# Mutating an antibody against a Micromonospora AP2 domain-containing protein

A lysine projects from a strand of the target, an AP2 domain-containing protein from Micromonospora, and meets a pair of acidic side chains on the starting antibody Fv. Every structure and binding outcome described here is computed rather than measured.

Target sequence: MRIERHWWNGDRSLRGRRDVYIRTDGQRWEVEAQTGGIAGRSKLHPCPGRASAEILADAWRGGRPEWREVVA

Starting antibody: VH: EVQLVESGGGLVQPGGSLRLSCAASGFTIEDYYIHWVRQAPGKGLEWVAYIDTEIGLISYADSVKGRFTISADTSKNTAYLQMNSLRAEDTAVYYCARGIAERVGGKTRHTLSSMAYWGQGTLVTVSS VL: DIQMTQSPSSLSASVGDRVTITCRASQSISDYLAWYQQKPGKAPKLLIYSADNLQSGVPSRFSGSRSGTDFTLTISSLQPEDFATYYCQQGSSSRRTFGQGTKVEIK

Predicted complex (target, then binder):
């Protein structure tokens, strides 16, 4: 599944890094919350569509302004 | 060892209240959805609610919305179900349950859609 | 909510039979479907997650498949310990829903 949107919290420490992804293959949508970077742990939530995924991804960022979107 | 233990069930009159507990061990409840699922005597499974304690995401079945409150105390690694305005149709065995974790591409993925670990259940009887 | 229609409601089968249970979702749920086995007086046991992934410790005679919104649990050769009630469960929406169950009984 491809990355549709990606944010990270700007914390460069190994344990403090948090990432949120919206992923899709065009039919399925998922939000992934990642703790500790690529080698860390992930929590995955399937979503029925883009709108639901964007709401959940915002909730998982806690509405905090310090999150940075990663542009592909 | 992953373990979930429910407690707090019992006999209560209609309109009454009970609080169920789900004590977790062998994992940290912040990392998973914790679900409550109930089963009335001789009937099928009915999902009740889940909580994600990391972000405070909560969902309820329509049959309990406004009457039941799911919560957690992460310092005790315990989830709760506060049941108010109880009705006869709330009579059931109440289970708590947790999702699965799987390895994908060299990392651990905590799947939120399935319930791999279940407690033994606690009986709630609502009767006059 | 997403309705899960399970069929049949019950069936009778003999040891060694191939058993097929189906579950239909009222809308697309992708592959976010699980199958559970439950015996009287016990908690449910996860058999299959994500439509076709066998849970650890579950015998290989159990398998799951998907075609669109139709999902199938297959027991290739029924064993005495497989007489139980089976439930499907969707995990695609913010709410979870179960099918009504299929009781598998000895013939």
């Amino acid at each position: 599944m491809r990355i549709e949107r990606h944010w990270w919290n700007g914390d460069r420490s190994l344990r403090g890094r948090r990432d949120v992804y919206i992923r899709t293959d065009g039919q399925r949508w998922e939000v992934e919350a990642q703790t500790g970077g690529i080698a860390g742990r992930s929590k995955l939530h399937p979503c029925p569509g883009r709108a639901s995924a964007e709401i959940l991804a915002d909730a998982w960022r806690g509405g905090r302004p310090e999150w940075r979107e990663v542009v592909a | 060892e992953v373990q979930l233990v429910e407690s707090g069930g019992g006999l209560v009159q209609p309109g009454g209240s009970l609080r169920l507990s789900c004590a977790a061990s062998g994992f940290t409840i912040e990392d998973y959805y914790i679900h409550w699922v109930r089963q009335a005597p001789g009937k099928g499974l009915e999902w009740v609610a889940y909580i994600d304690t990391e972000i405070g995401l909560i969902s309820y079945a329509d049959s309990v919305k406004g009457r039941f409150t799911i919560s957690a105390d992460t310092s005790k690694n315990t989830a709760y179900l506060q049941m108010n305005s109880l009705r006869a149709e709330d009579t059931a065995v109440y289970y708590c349950a947790r999702g699965i974790a799987e390895r994908v591409g060299g990392k651990t993925r905590h799947t939120l859609s399935s319930m791999a670990y279940w407690g033994q259940g606690t009986l709630v009887t609502v009767s006059s | 909510d997403i309705q899960m229609t399970q069929s049949p409601s019950s069936l009778s089968a003999s040891v060694g039979d191939r058993v097929t249970i189906t579950c239909r979702a009222s809308q697309s749920i992708s592959d976010y479907l699980a199958w559970y086995q439950q015996k009287p007086g016990k908690a449910p046991k996860l058999l299959i997650y994500s439509a076709d992934n066998l849970q650890s410790g579950v015998p290989s005679r159990f398998s799951g498949s998907r075609s669109g919104t139709d999902f199938t649990l297959t027991i290739s050769s029924l064993q005495p310990e497989d007489f139980a009630t089976y439930y499907c469960q969707q995990g695609s929406s913010s709410r979870r829903t179960f099918g009504q169950g299929t009781k598998v009984e000895i013939k």

Binder residues are marked HC (heavy chain) or LC (light chain), and unmarked residues belong to the target. Numbering is sequential along each chain. Each trial is compared with the baseline, the best design so far, and its mutations are kept only if it does better.

## HC Tyr33 to Phe and HC Leu57 to Lys

Does this pair improve binding to the target? No, predicted binding is worse. HC Tyr33, in CDR-H1, lies against His45 and hydrogen-bonds to it, while HC Leu57 grazes Leu56 and Trp60. Phenylalanine lacks the hydroxyl, and lysine brings charge near a hydrophobic patch. The variant cannot be placed reliably, so neither explanation is established.

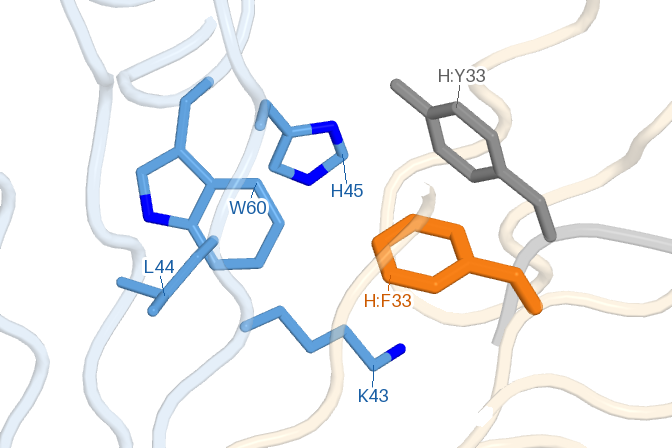
HC Tyr33 to Phe near Lys43, Leu44, His45 and Trp60, with the old side chain gray, the new one orange and target residues blue. Here and below, any dashes link polar atoms that lie close in one sampled model; some don't hold up in repeat predictions, and the text doesn't count them.

## HC Asp52 to Met and HC Lys107 to His

Is binding diminished in this variant? Yes, the prediction is weaker binding. In the baseline, HC Asp52 forms a salt bridge with Lys43, and HC Lys107 forms one with Glu32. No dependable structure emerges, but neutral methionine and mostly uncharged histidine would be poor substitutes in those pairings.

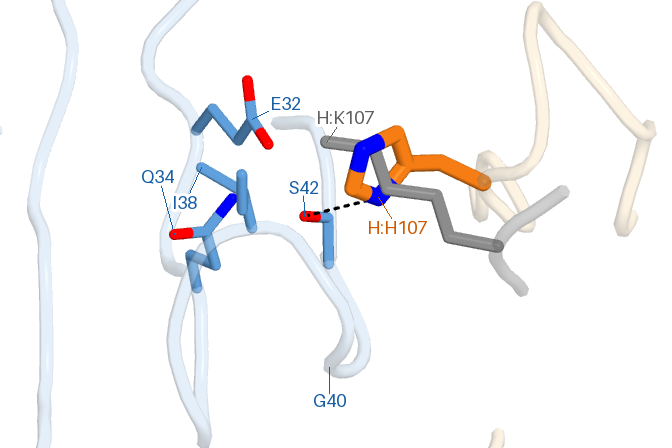
HC Lys107 to His near Glu32, Gln34 and Ser42.

## HC Glu54 to Ser and LC Tyr32 to Ser

What is the expected affinity change? A decrease. HC Glu54, in CDR-H2, also pairs with Lys43, while LC Tyr32 hydrogen-bonds to target Glu30 and rests against Pro46. The variant's placement is uncertain, though serines plausibly offer too little charge and reach.

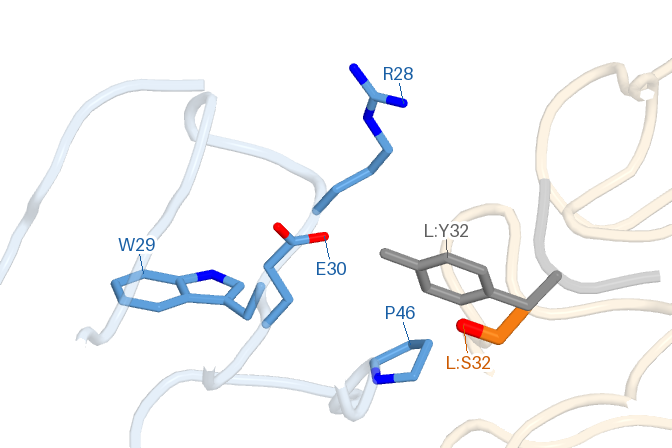
LC Tyr32 to Ser near target Arg28, Glu30 and Pro46.

## HC Glu54 to Phe and LC Tyr32 to Phe

True or false: these mutations would cost the binder some binding. True, a loss is predicted, again without a trustworthy structure. Phenylalanine supplies bulk but can neither pair with Lys43 nor hydrogen-bond to target Glu30. Together with the serine trial, this suggests that at least one polar group matters.

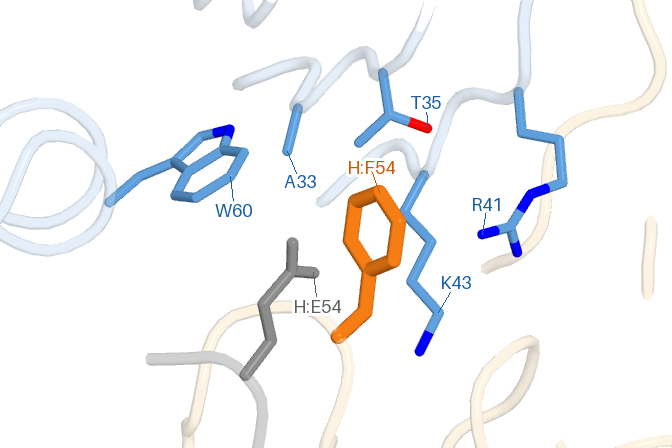
HC Glu54 to Phe near Arg41, Lys43 and Trp60.

## HC Ile55 to Gly and HC Leu112 to Pro

Do these mutations improve binding? No, they worsen it in the prediction. HC Ile55 leans on Trp60, and HC Leu112, in CDR-H3, on His45. Glycine removes a hydrophobic side chain and proline constrains the backbone. Either could be responsible, as the modelled complex is too uncertain to interpret.

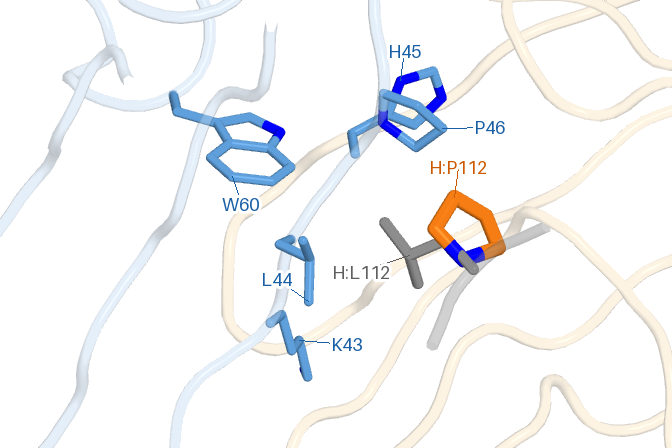
HC Leu112 to Pro near Leu44, His45 and Pro46.

## HC Tyr33 to Leu and LC Asp31 to Glu

Is binding diminished here? No, it is predicted to be about the same, and the baseline stays. HC Leu33 gives up the tyrosine's contacts with His45. LC Glu31 keeps the salt bridge to Arg28 and also lies against that side chain. Either the changes offset each other or the His45 hydrogen bond is dispensable.

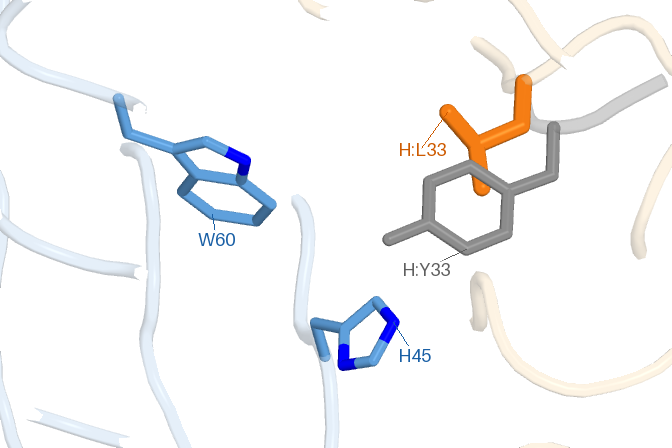
HC Tyr33 to Leu near His45 and Trp60.

## HC Lys107 to Arg and HC His110 to Glu

What affinity change is expected from this pair? None to speak of, so neither is kept. HC Arg107 retains the Glu32 salt bridge and reaches Ile38, but remains near the like-charged Arg23. HC Glu110 preserves the hydrogen bonds to Ser42 and Leu44, which run backbone to backbone and so need no particular side chain.

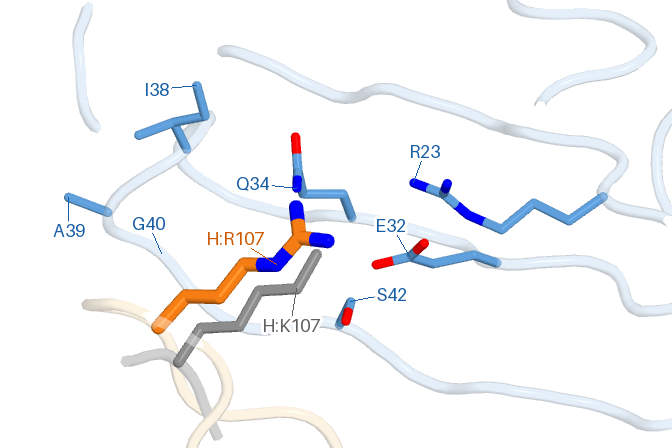
HC Lys107 to Arg near Arg23, Glu32 and Ile38.

## HC His110 to Val, LC Ser30 to Tyr, LC Ser92 to Arg and LC Arg95 to Pro

True or false: this set would cost the binder some binding. False; it gains predicted binding and becomes the baseline. HC Val110 keeps the backbone bonds and adds contact with Lys43, and valine generally suits an extended strand. Where LC Ser30 met only Arg28, the tyrosine also covers Gln27 and hydrogen-bonds to its backbone.

LC Arg92, like the serine, only brushes Pro46 to Pro48, and LC position 95 stays off the target. Nearby, HC Tyr33 gains a hydrogen bond to the Leu44 backbone, and HC Thr108 one to Gly40. No single mutation can be credited.

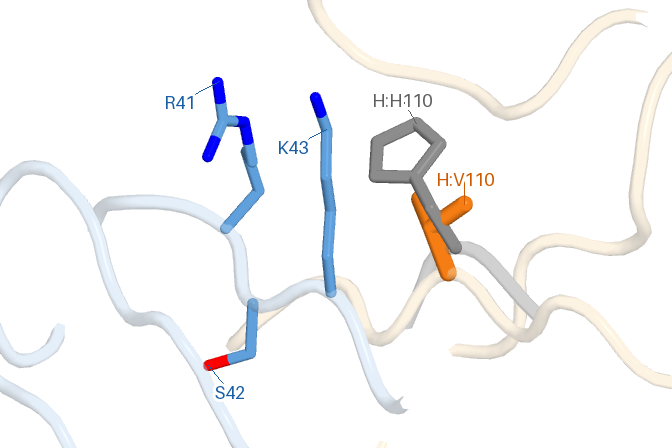
HC His110 to Val near Arg41, Ser42 and Lys43.

## LC Tyr30 to Gly and LC Arg92 to Ser

Does this combination improve binding? No, predicted binding is far worse, and the complex is no longer reliably placed. Glycine removes the ring covering Gln27 and Arg28, while serine restores the original residue near Pro48. At least one of these light-chain side chains appears to matter considerably.

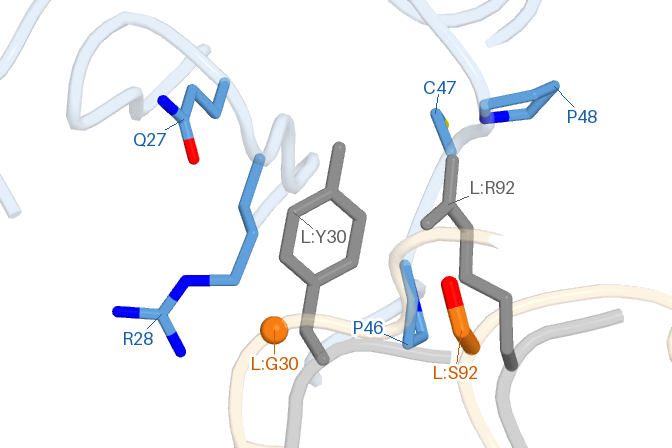
LC Tyr30 to Gly and LC Arg92 to Ser near Gln27, Arg28 and Pro46 to Pro48.

## HC Asp31 to Tyr and HC Asp52 to Pro

Is binding diminished in this variant? Yes, sharply, according to the prediction. HC Asp31 pairs with Arg41, and HC Asp52 with Lys43. With no credible structure the cause is an inference, but the basic strand loses acidic partners, and proline may also distort CDR-H2.

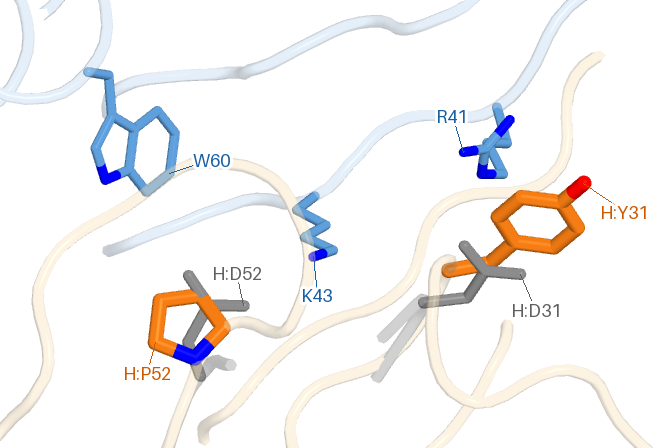
HC Asp31 to Tyr and HC Asp52 to Pro near Arg41, Lys43 and Trp60.

## HC Leu112 to Pro and LC Tyr30 to Ser

What is the expected affinity change? A decrease. HC Pro112 loses the leucine's contact with His45, and LC Ser30 loses the tyrosine's hold on Gln27 and Arg28. HC Thr108 also lets go of Gly40 and Arg41, suggesting that the disturbance spreads along CDR-H3.

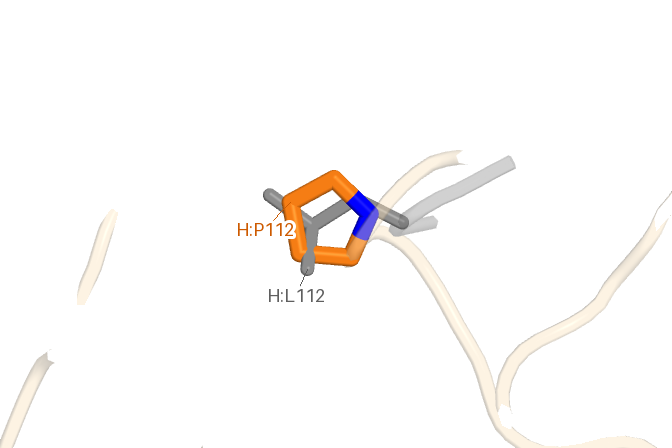
HC Leu112 to Pro, with the old binder laid onto the new pose and no target residue close enough to draw.

## HC Asp31 to Arg and HC Tyr33 to Asp

True or false: these mutations would cost the binder some binding. True, and the predicted loss is large. Arginine puts a positive charge where HC Asp31 paired with Arg41. Aspartate removes the ring that lay against Lys43 and bonded to the Leu44 backbone. Repulsion and lost packing are plausible, though no reliable structure confirms them.

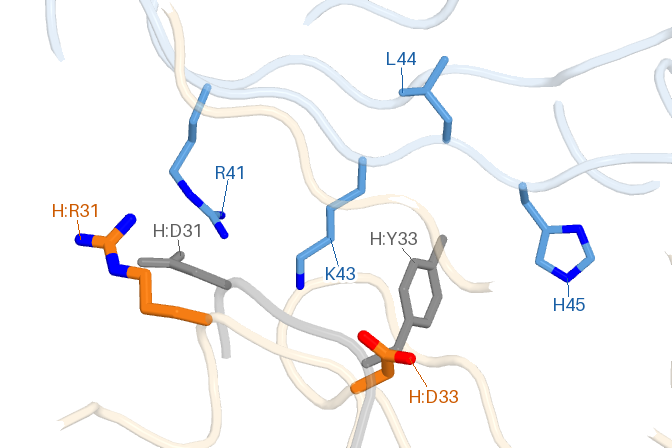
HC Asp31 to Arg and HC Tyr33 to Asp near Arg41, Lys43, Leu44 and His45.

## HC Glu30 to Tyr and HC Thr111 to Ser

Does this pair improve binding? Yes, in the prediction, and both are carried forward. HC position 30 bonds to Lys43 through its backbone, which tyrosine preserves. HC Ser111 touches Leu44 more lightly than threonine did, while HC Lys107 gains a hydrogen bond to Gln34. The benefit may be indirect, since neither new side chain adds a contact.

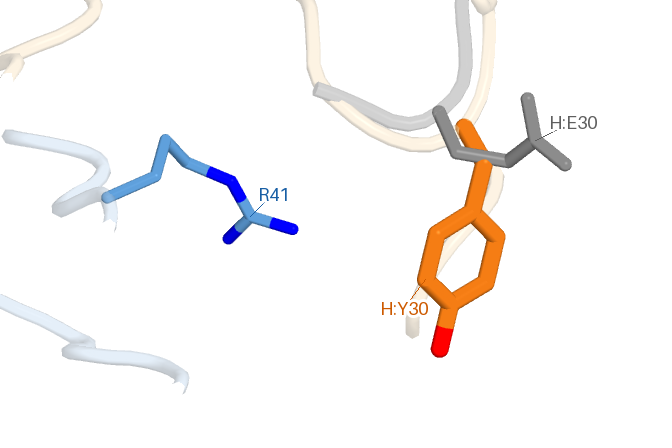
HC Glu30 to Tyr near Arg41.

## HC Lys107 to Arg and LC Arg96 to Phe

Is binding diminished in this variant? No; predicted binding is enhanced, making this the new baseline. HC Arg107 maintains the links to Glu32 and Gln34, although it comes close to Arg23. LC position 96 makes no lasting target contact before or after. The contacts do not explain the gain, and the same arginine appeared earlier in a neutral pair.

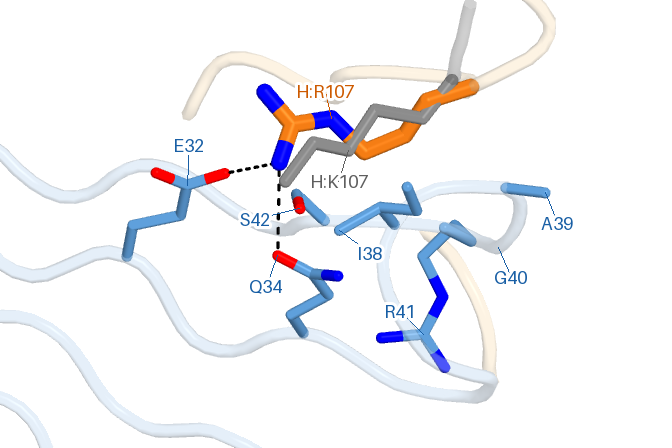
HC Lys107 to Arg near Glu32, Gln34, Gly40 and Arg41.

## HC Leu57 to Asp and HC Val110 to Tyr

What affinity change is expected? A large decrease. HC Asp57 trades the leucine's packing against Leu56 for a hydrogen bond to His45. HC Tyr110 keeps the backbone bonds and touches both Arg41 and Lys43. However, HC Glu54 loses Trp60, HC Ile55 loses Ala59, and HC Thr108 loses Gly40. Charge beside the hydrophobic helix, or extra bulk at the strand, may shift the fit.

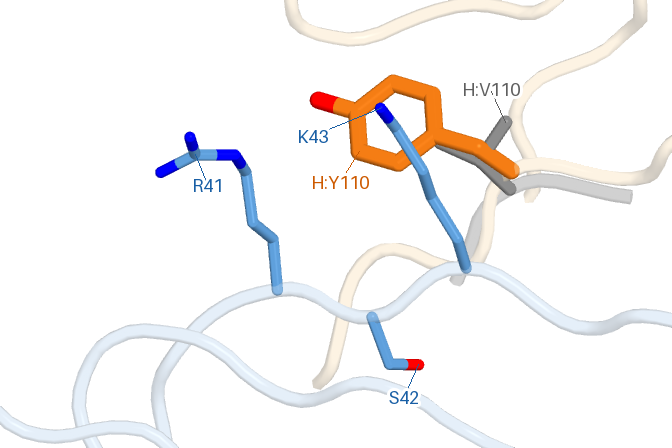
HC Val110 to Tyr near Arg41, Ser42 and Lys43.

## HC Ile100 to His and HC Ala101 to Ser

True or false: these mutations would cost the binder some binding. False; predicted binding improves, and both are kept. Neither position holds a steady target contact, before or after. The more polar pair might influence the shape of CDR-H3, but the contacts offer no explanation.

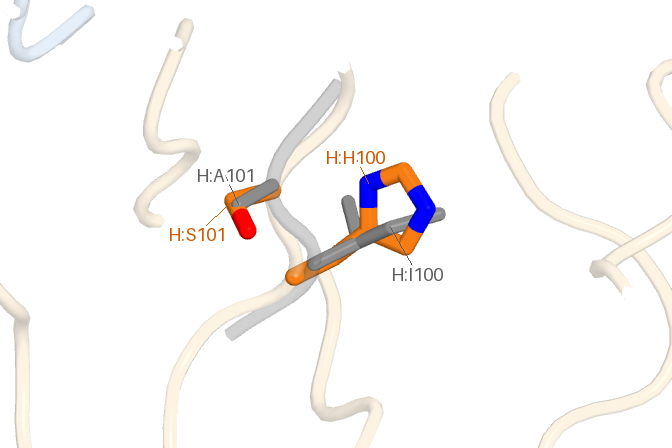
HC Ile100 to His and HC Ala101 to Ser, with no target residue close enough to draw.

## HC Tyr50 to Phe and LC Tyr30 to Phe

Does this pair improve binding? No, it is roughly neutral in the prediction and is not kept. HC Phe50 settles against His45, which the tyrosine only grazed. LC Phe30 loses the hydrogen bond to Gln27 but still covers Gln27 and Arg28. Given the losses in variants carrying glycine or serine there, the ring may matter more than its hydroxyl.

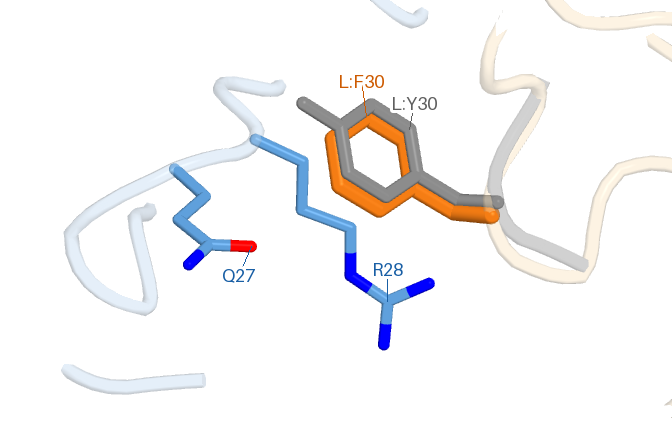
LC Tyr30 to Phe near Gln27 and Arg28.

## The resulting design

The best design is the baseline reached with HC His100 and HC Ser101. It also carries HC Tyr30, HC Arg107, HC Val110, HC Ser111, LC Tyr30, LC Arg92, LC Pro95 and LC Phe96. Its predicted binding is far better than that of the starting antibody, and its interface is modelled with confidence.

Its sequence: VH: EVQLVESGGGLVQPGGSLRLSCAASGFTIYDYYIHWVRQAPGKGLEWVAYIDTEIGLISYADSVKGRFTISADTSKNTAYLQMNSLRAEDTAVYYCARGHSERVGGRTRVSLSSMAYWGQGTLVTVSS VL: DIQMTQSPSSLSASVGDRVTITCRASQSIYDYLAWYQQKPGKAPKLLIYSADNLQSGVPSRFSGSRSGTDFTLTISSLQPEDFATYYCQQGRSSPFTFGQGTKVEIK

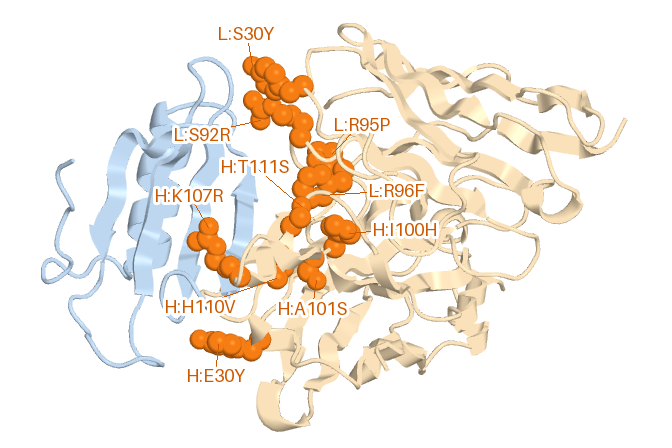
The whole final complex, with the target pale blue, the binder pale orange and side chains that differ from the start as orange spheres.

## What this target wants from a binder

The predictions favor a CDR-H3 that pairs backbone to backbone with the target from Gly40 to Leu44, through HC Thr108, HC Val110 and HC Leu112. Around it, they favor acids at HC positions 31, 52 and 54 facing Arg41 and Lys43, and a positive side chain at HC position 107 facing Glu32.

Hydrophobic residues at HC positions 55 and 57 suit the helix bearing Leu56, Ala59 and Trp60. The light chain does best with an aromatic ring at LC position 30 over Gln27 and Arg28, an acid at LC position 31 for Arg28, and LC Tyr32 bonded to target Glu30. In the best design, LC Arg92 also hydrogen-bonds to the backbone of Cys47 and Pro48.

The predictions disfavor variants that strip the heavy-chain acids facing the basic strand, put charge at HC position 57, place proline at HC position 52 or 112, or shrink the light-chain rings. Because mutations always came in groups, each single-position preference remains an inference.